# Antibody substitutions at the surface of DOPA 4,5-dioxygenase

Target, DOPA 4,5-dioxygenase from Pseudomonadota: MQTFHGHIYFLENEIDRAAIIRENIAKAFPQLTYVGRLIAKPVGPHSKPMFEIHIPASEIEKITPVLDEMRQGLSVLIHPVQENELEAHTVGSRWLGEALPLDLKALTKT

Starting antibody Fv: VH: QVQLVQSGAEVKKPGASVKVSCKAFGYIFTWYKMHWVRQAPGQGLEWVGWIFIIVGLTNYAQKFQGRVTMTRDTSISTAYMELSRLRSDDTAVYYCARRQPYEPGLLIWGQGTMVTVSS VL: DIQMTQSPSSVSASVGDRVTIACRASESVRKLLNWYQQRPGKAPQLLIYAASKLESGVPSRFSGSGSGTDFTLTINSLQPEDFATYYCQQSFGYPYTFGGGTKLEIK

Backbone model:
């Protein structure tokens, strides 16, 4: 089964907003199996703090418009989960709001 | 076509309540918040609050806390705003509005509902 | 609450003039600033969103600029249909707040 990841980015001064958004996502979509904790520092390819959600392919068309409503100006990256992570985060991905730079070298493992 | 159609004008006495409806057409009602904005005669725009349709969660401007209740009926794609303990300075046109898809502006507006509060 | 201060409150101008309207936020709203046009007796109409992006169908004589706390709406070469009231509005945080409005009148 195909799965997508969503990453909701925030600044340290937006952490309370991000926490509320995370809670609302969990309430609106109780079927999601993963709504991650807020990660307050840049990690991996992500240049800003973020939290991650896992989206089944069957839910992507439904959740995307609602997530766009919920994000309240925060940037969101949606990408497929696949072996080629660089491709997933580039050609395979979609941004809601402002597209942010990613550290793509973090995705080029061999 | 995406459209918001509101209930008709209301005349109320001080102390009464008013309930304004906003029926949505042409989009999936549960995907969006419904915002409410009012405008007193000759005055500017004032945000009252929103209801997030899918979960029923509300957010009200502090000025209206305790007097406003926003609800919805998803079976008829209709949002409601009820304002209680009316006073003369609640006289205004009340608009419902919906955001752009994927962008921050309030794009789709109802035609407005005039609420007149007078003794 | 994020206070929006709009100036001037009114402008008298002639067809063909250039008009500039200012909007200042009490704290940064990044680029989450929208502009609306309202004609008498009508609902507001979205004109510019995200500080500088024109809504579909809006003439190119309208432009928006700014980020953070200071924003500007500019109308180049005023036309008769541009005489209306203009509002800025921040969509960065709740409650959403509007500027006090700028009434643009024919001279």
């Amino acid at each position: 089964m195909q799965t997508f990841h969503g990453h909701i980015y925030f600044l340290e001064n937006e952490i309370d907003r991000a926490a509320i958004i995370r809670e609302n996502i969990a309430k609106a979509f109780p079927q999601l199996t993963y709504v991650g904790r807020l990660i307050a520092k840049p990690v991996g390819p992500h240049s800003k703090p973020m939290f991650e959600i896992h989206i089944p392919a069957s839910e992507i068309e439904k959740i995307t418009p609602v997530l766009d409503e919920m994000r309240q100006g925060l940037s969101v990256l949606i990408h497929p989960v696949q072996e080629n992570e660089l491709e997933a985060h580039t050609v395979g991905s979609r941004w809601l709001g402002e597209a942010l730079p990613l550290d793509l070298k973090a995705l080029t493992k061999t | 076509q995406v459209q918001l159609v509101q209930s008709g004008a209301e005349v109320k006495k001080p102390g009464a309540s008013v309930k304004v409806s906003c029926k949505a057409f042409g989009y999936i009602f549960t995907w969006y918040k419904m915002h409410w904005v009012r405008q007193a005669p000759g005055q500017g725009l004032e945000w009252v609050g929103w209801i997030f349709i899918i979960v029923g969660l509300t957010n009200y401007a502090q000025k209206f806390q305790g007097r406003v209740t926003m609800t919805r009926d998803t079976s008829i794609s209709t949002a409601y705003m009820e304002l209680s303990r009316l006073r003369s300075d609640d006289t205004a046109v009340y608009y419902c509005a919906r955001r752009q898809p994927y962008e921050p502006g309030l794009l789709i507006w109802g035609q407005g509902t005039m609420v007149t509060v007078s003794s | 609450d994020i206070q929006m201060t709009q100036s001037p409150s009114s402008v008298s101008a002639s067809v063909g003039d250039r008009v500039t309207i200012a909007c200042r936020a009490s704290e940064s709203v990044r680029k989450l600033l929208n502009w609306y046009q309202q004609r008498p007796g009508k609902a507001p109409q979205l004109l510019i969103y995200a500080a500088s992006k024109l809504e579909s169908g809006v003439p190119s004589r309208f432009s928006g600029s700014g980020s953070g706390t200071d924003f500007t709406l500019t109308i180049n070469s005023l036309q008769p249909e541009d005489f209306a009231t203009y509002y800025c509005q921040q969509s960065f945080g709740y409650p959403y707040t509007f500027g006090g409005g700028t009434k643009l009148e024919i001279k």

The site is largely helical. Acidic D68 and E69 lie beside nonpolar A28, P65, V66 and M70, with L96 on a nearby strand. Target residues have no prefix, while H: and L: mark the antibody's heavy and light chains, each numbered sequentially.

All structures and outcomes here are computed predictions about the interface, not measurements. Each mutant is built on and compared with the reference, the best design so far, and a substitution carries forward only if it improves on that design.

## 1. H:R99Y

Q: H:R99 in CDR-H3 forms salt bridges with D68 and E69 and rests against E69. What happens with tyrosine here?

A: The result is a predicted loss. The mutant has no reliable pose, but neutral tyrosine probably leaves the two carboxylates short of a charged partner.

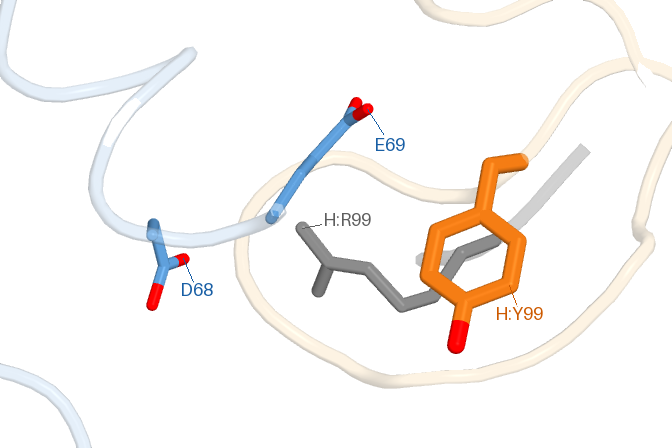
H:R99Y beside D68 and E69, with the old side chain gray, the new one orange and target residues blue. Here and below, any dashes link polar atoms that lie close in one sampled model; a bond that most other predictions lack is treated as absent in the text.

## 2. H:Y32N

Q: H:Y32 in CDR-H1 lies against E69. How does asparagine compare?

A: It underperforms in silico. Its contacts are uncertain, though a short amide may cover less of E69 than the ring does.

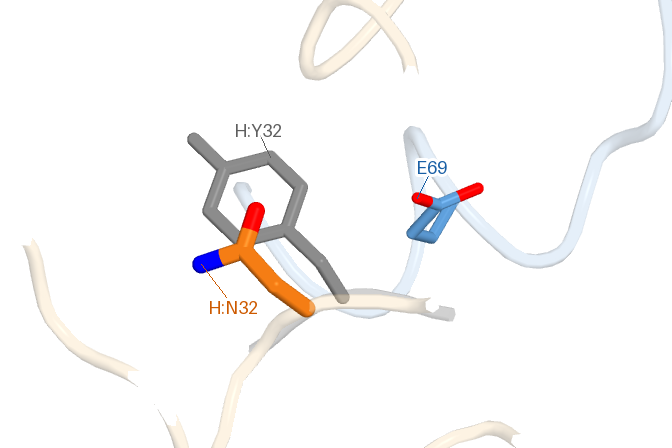
H:Y32N near E69, overlaid on the reference pose.

## 3. H:Y102L

Q: H:Y102 in CDR-H3 touches T64, P65, D68 and L96, and its backbone hydrogen-bonds to D68. What does leucine do?

A: Leucine is computed to be unfavorable. No dependable pose emerges; a branched side chain may fit this surface less well than a flat ring.

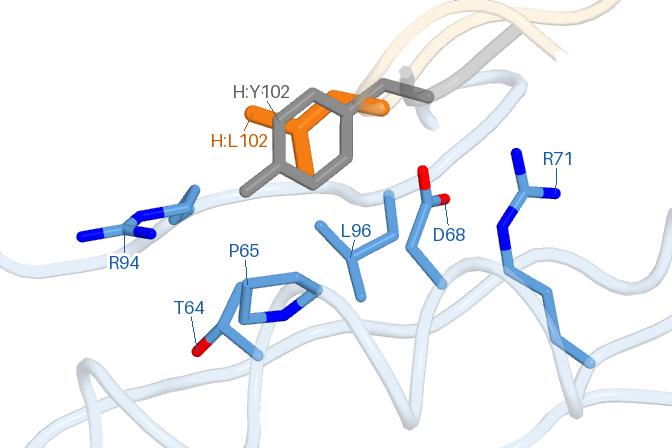
H:Y102L with T64, P65, D68, R71, R94 and L96.

## 4. H:W31M

Q: H:W31 in CDR-H1 sits against P65 and V66. How does methionine fare?

A: The mutant is expected to be a weaker binder. It cannot be placed with confidence, but aromatic rings often stack well on proline, and flexible methionine likely gives that up.

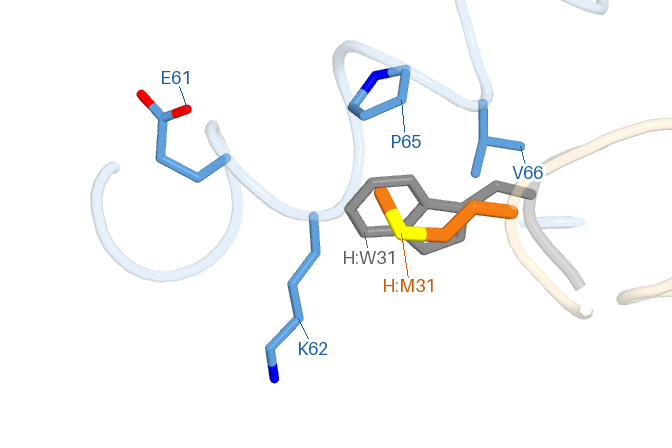
H:W31M with E61, K62, P65 and V66.

## 5. H:I54G

Q: H:I54 in CDR-H2 contacts A28 and V66. What follows from a change to glycine?

A: The calculation disfavors it. The pose is unresolved, but removing the side chain presumably sacrifices nonpolar contact and may loosen the loop.

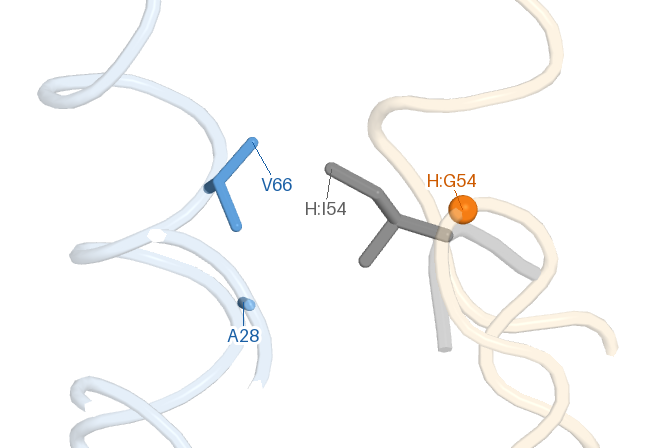
H:I54G near A28 and V66, overlaid on the reference pose.

## 6. H:K33R

Q: H:K33 in CDR-H1 lies against E69, forms a salt bridge with it and hydrogen-bonds to its backbone. What is the effect of arginine?

A: Arginine brings a predicted loss. Its placement is uncertain. Since the charge is preserved, the bulkier guanidinium group may be the difficulty.

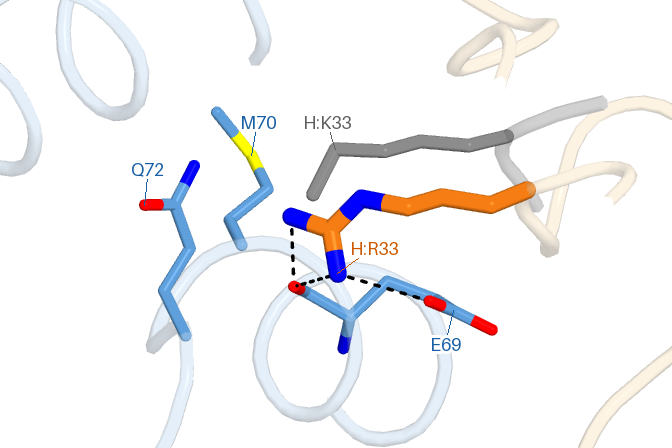
H:K33R with E69, M70 and Q72.

## 7. H:F52L

Q: H:F52 in CDR-H2 touches E69 and M70. How does leucine compare?

A: It outperforms phenylalanine in silico, and this mutant becomes the reference. H:L52 touches only M70, while H:W31 loses contact with V66 and H:K33 loses its salt bridge to E69. These losses do not explain the gain, although a smaller side chain might ease crowding.

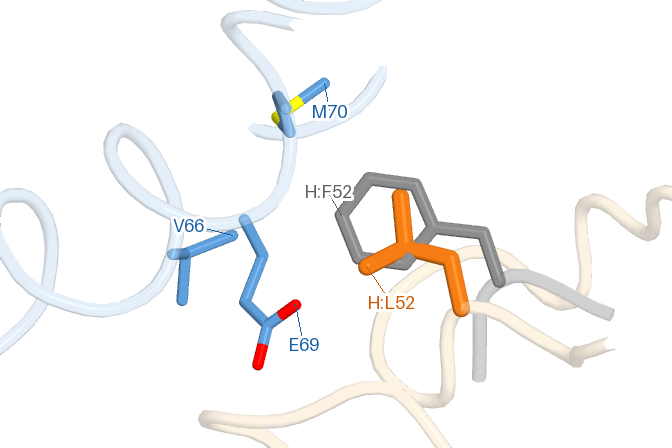
H:F52L with V66, E69 and M70.

## 8. L:R30K

Q: L:R30 in CDR-L1 makes no consistent contact with the target. What happens with lysine here?

A: This is a predicted gain, and the substitution joins H:F52L in the reference. L:K30 forms a salt bridge with E98 in a target loop, and H:W31 regains V66. Both side chains are positive, so lysine's geometry probably suits this pairing better.

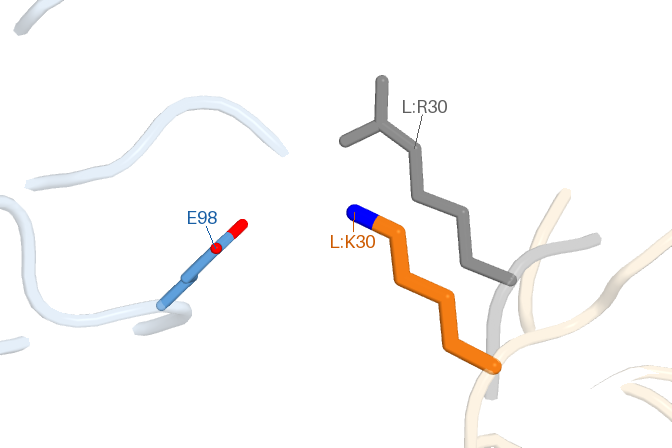
L:R30K with E98.

## 9. H:R99H

Q: In the current reference, H:R99 still pairs with D68 and E69. What does histidine do?

A: It causes a large predicted loss. No trustworthy pose is available, but histidine is shorter and mostly neutral. As with tyrosine, the likely problem is the missing positive charge beside the acids.

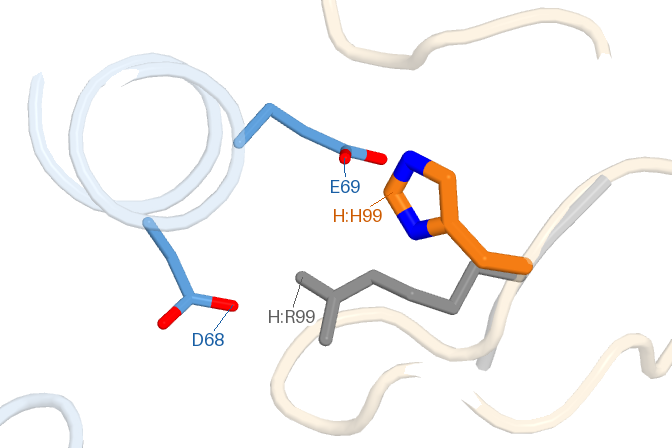
H:R99H near D68 and E69, overlaid on the reference pose.

## 10. H:Y102I

Q: H:Y102 now lies across T64, P65, D68, R94 and L96. How does isoleucine fare?

A: It is strongly disfavored by the calculation. Its contacts cannot be assigned, but together with leucine it suggests that hydrophobicity alone is insufficient here.

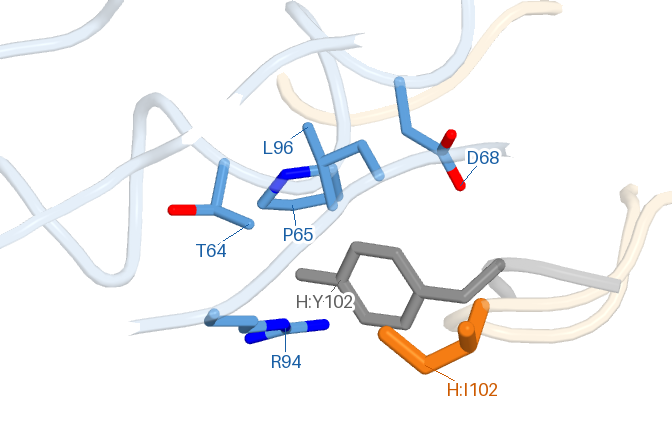
H:Y102I with T64, P65, D68, R94 and L96.

## 11. H:Y102H

Q: What if histidine replaces H:Y102 against the same helix and strand residues?

A: This mutant is expected to be a much weaker binder. Its pose is also uncertain. A smaller, more polar ring may fail to span the surface that tyrosine covers.

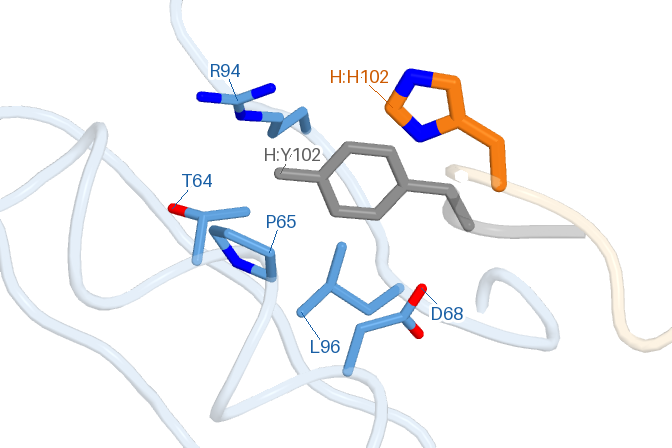
H:Y102H with T64, P65, D68, R94 and L96.

## 12. H:I54Y

Q: H:I54 now contacts A28, F29 and V66. What is the effect of tyrosine?

A: The prediction is essentially unchanged, so the reference keeps isoleucine. H:Y54 retains F29 and V66 but not A28. Elsewhere, H:L52 reaches V66, L:K30 gains a salt bridge with E14, and the L:F92 backbone hydrogen-bonds to R17, while H:W31 loses V66 and H:Y102 loses T64. These shifts may cancel. Given the glycine result, the position seems to need nonpolar bulk more than one exact shape.

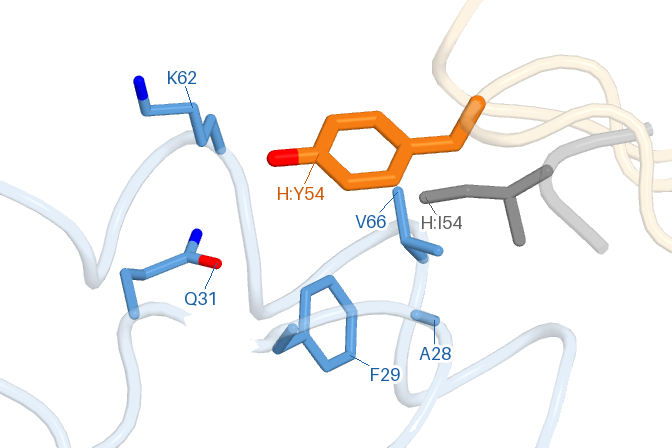
H:I54Y with A28, F29, Q31, K62 and V66.

## 13. L:K30Y

Q: L:K30 forms a salt bridge with E98. How does tyrosine compare?

A: It underperforms by a wide margin in silico. L:Y30 makes no lasting target contact, so the missing salt bridge probably contributes. Arginine also lacks that bridge, and lysine is favored over both.

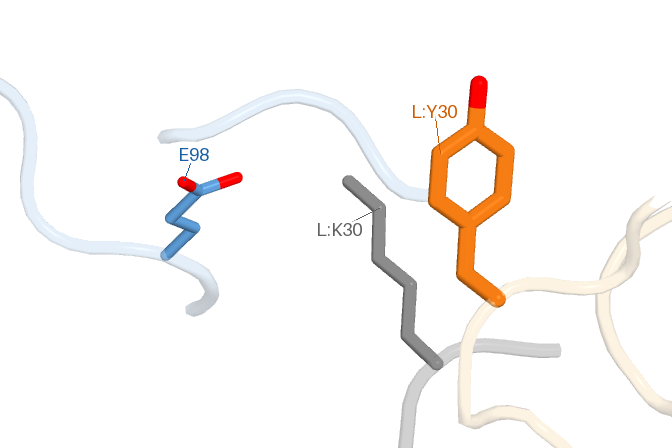
L:K30Y with E98.

## 14. H:K33R

Q: H:K33 now touches E69 and hydrogen-bonds to its backbone, without the salt bridge. What does arginine do in this setting?

A: It is computed to be highly unfavorable. The pose again remains unsettled, but losses in both backgrounds suggest that the space beside E69 suits lysine's slimmer tip.

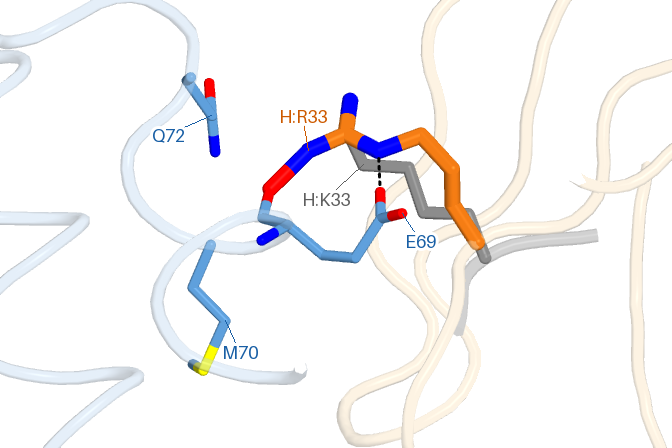
H:K33R with E69, M70 and Q72.

## 15. H:V55I

Q: H:V55 in CDR-H2 rests on K27 and A28. What follows from a change to isoleucine?

A: The calculation favors it, and the substitution is kept. H:I55 holds both contacts and adds N24, while H:W31 gains E61. The extra carbon probably extends the packing along the target helix.

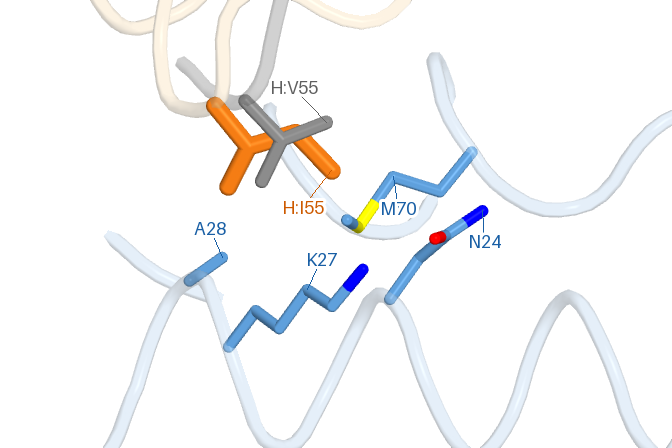
H:V55I with N24, K27, A28 and M70.

## What this target wants from a binder

The best design combines H:F52L, L:R30K and H:V55I. It has a confidently modelled interface and far outperforms the start in silico.

Its sequence: VH: QVQLVQSGAEVKKPGASVKVSCKAFGYIFTWYKMHWVRQAPGQGLEWVGWILIIIGLTNYAQKFQGRVTMTRDTSISTAYMELSRLRSDDTAVYYCARRQPYEPGLLIWGQGTMVTVSS VL: DIQMTQSPSSVSASVGDRVTIACRASESVKKLLNWYQQRPGKAPQLLIYAASKLESGVPSRFSGSGSGTDFTLTINSLQPEDFATYYCQQSFGYPYTFGGGTKLEIK

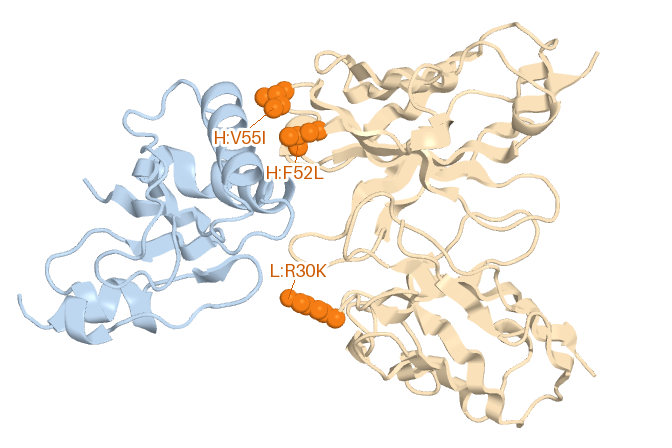
The final complex, with the target pale blue, the binder pale orange and the side chains changed by H:F52L, L:R30K and H:V55I as orange spheres.

At the acidic center, the predictions favor particular positive side chains: H:R99 to pair with D68 and E69, and H:K33 to reach the E69 backbone. They also favor L:K30 near E98, although that salt bridge is not among the final model's steady contacts.

Around this center they favor large aromatics: H:W31 against E61, K62, P65 and V66, H:Y32 against E69, and H:Y102 across T64, P65, D68, R94 and L96. In CDR-H2, aliphatic side chains do well: H:L52 on M70, H:I54 on A28, F29 and V66, and H:I55 on N24, K27 and A28. Tyrosine is tolerated in place of H:I54.

The calculations argue against shrinking those three aromatics, removing the H:I54 side chain, or replacing H:R99 or L:K30 with neutral rings. They also caution against treating lysine and arginine as interchangeable, since lysine is preferred at both H:K33 and L:K30.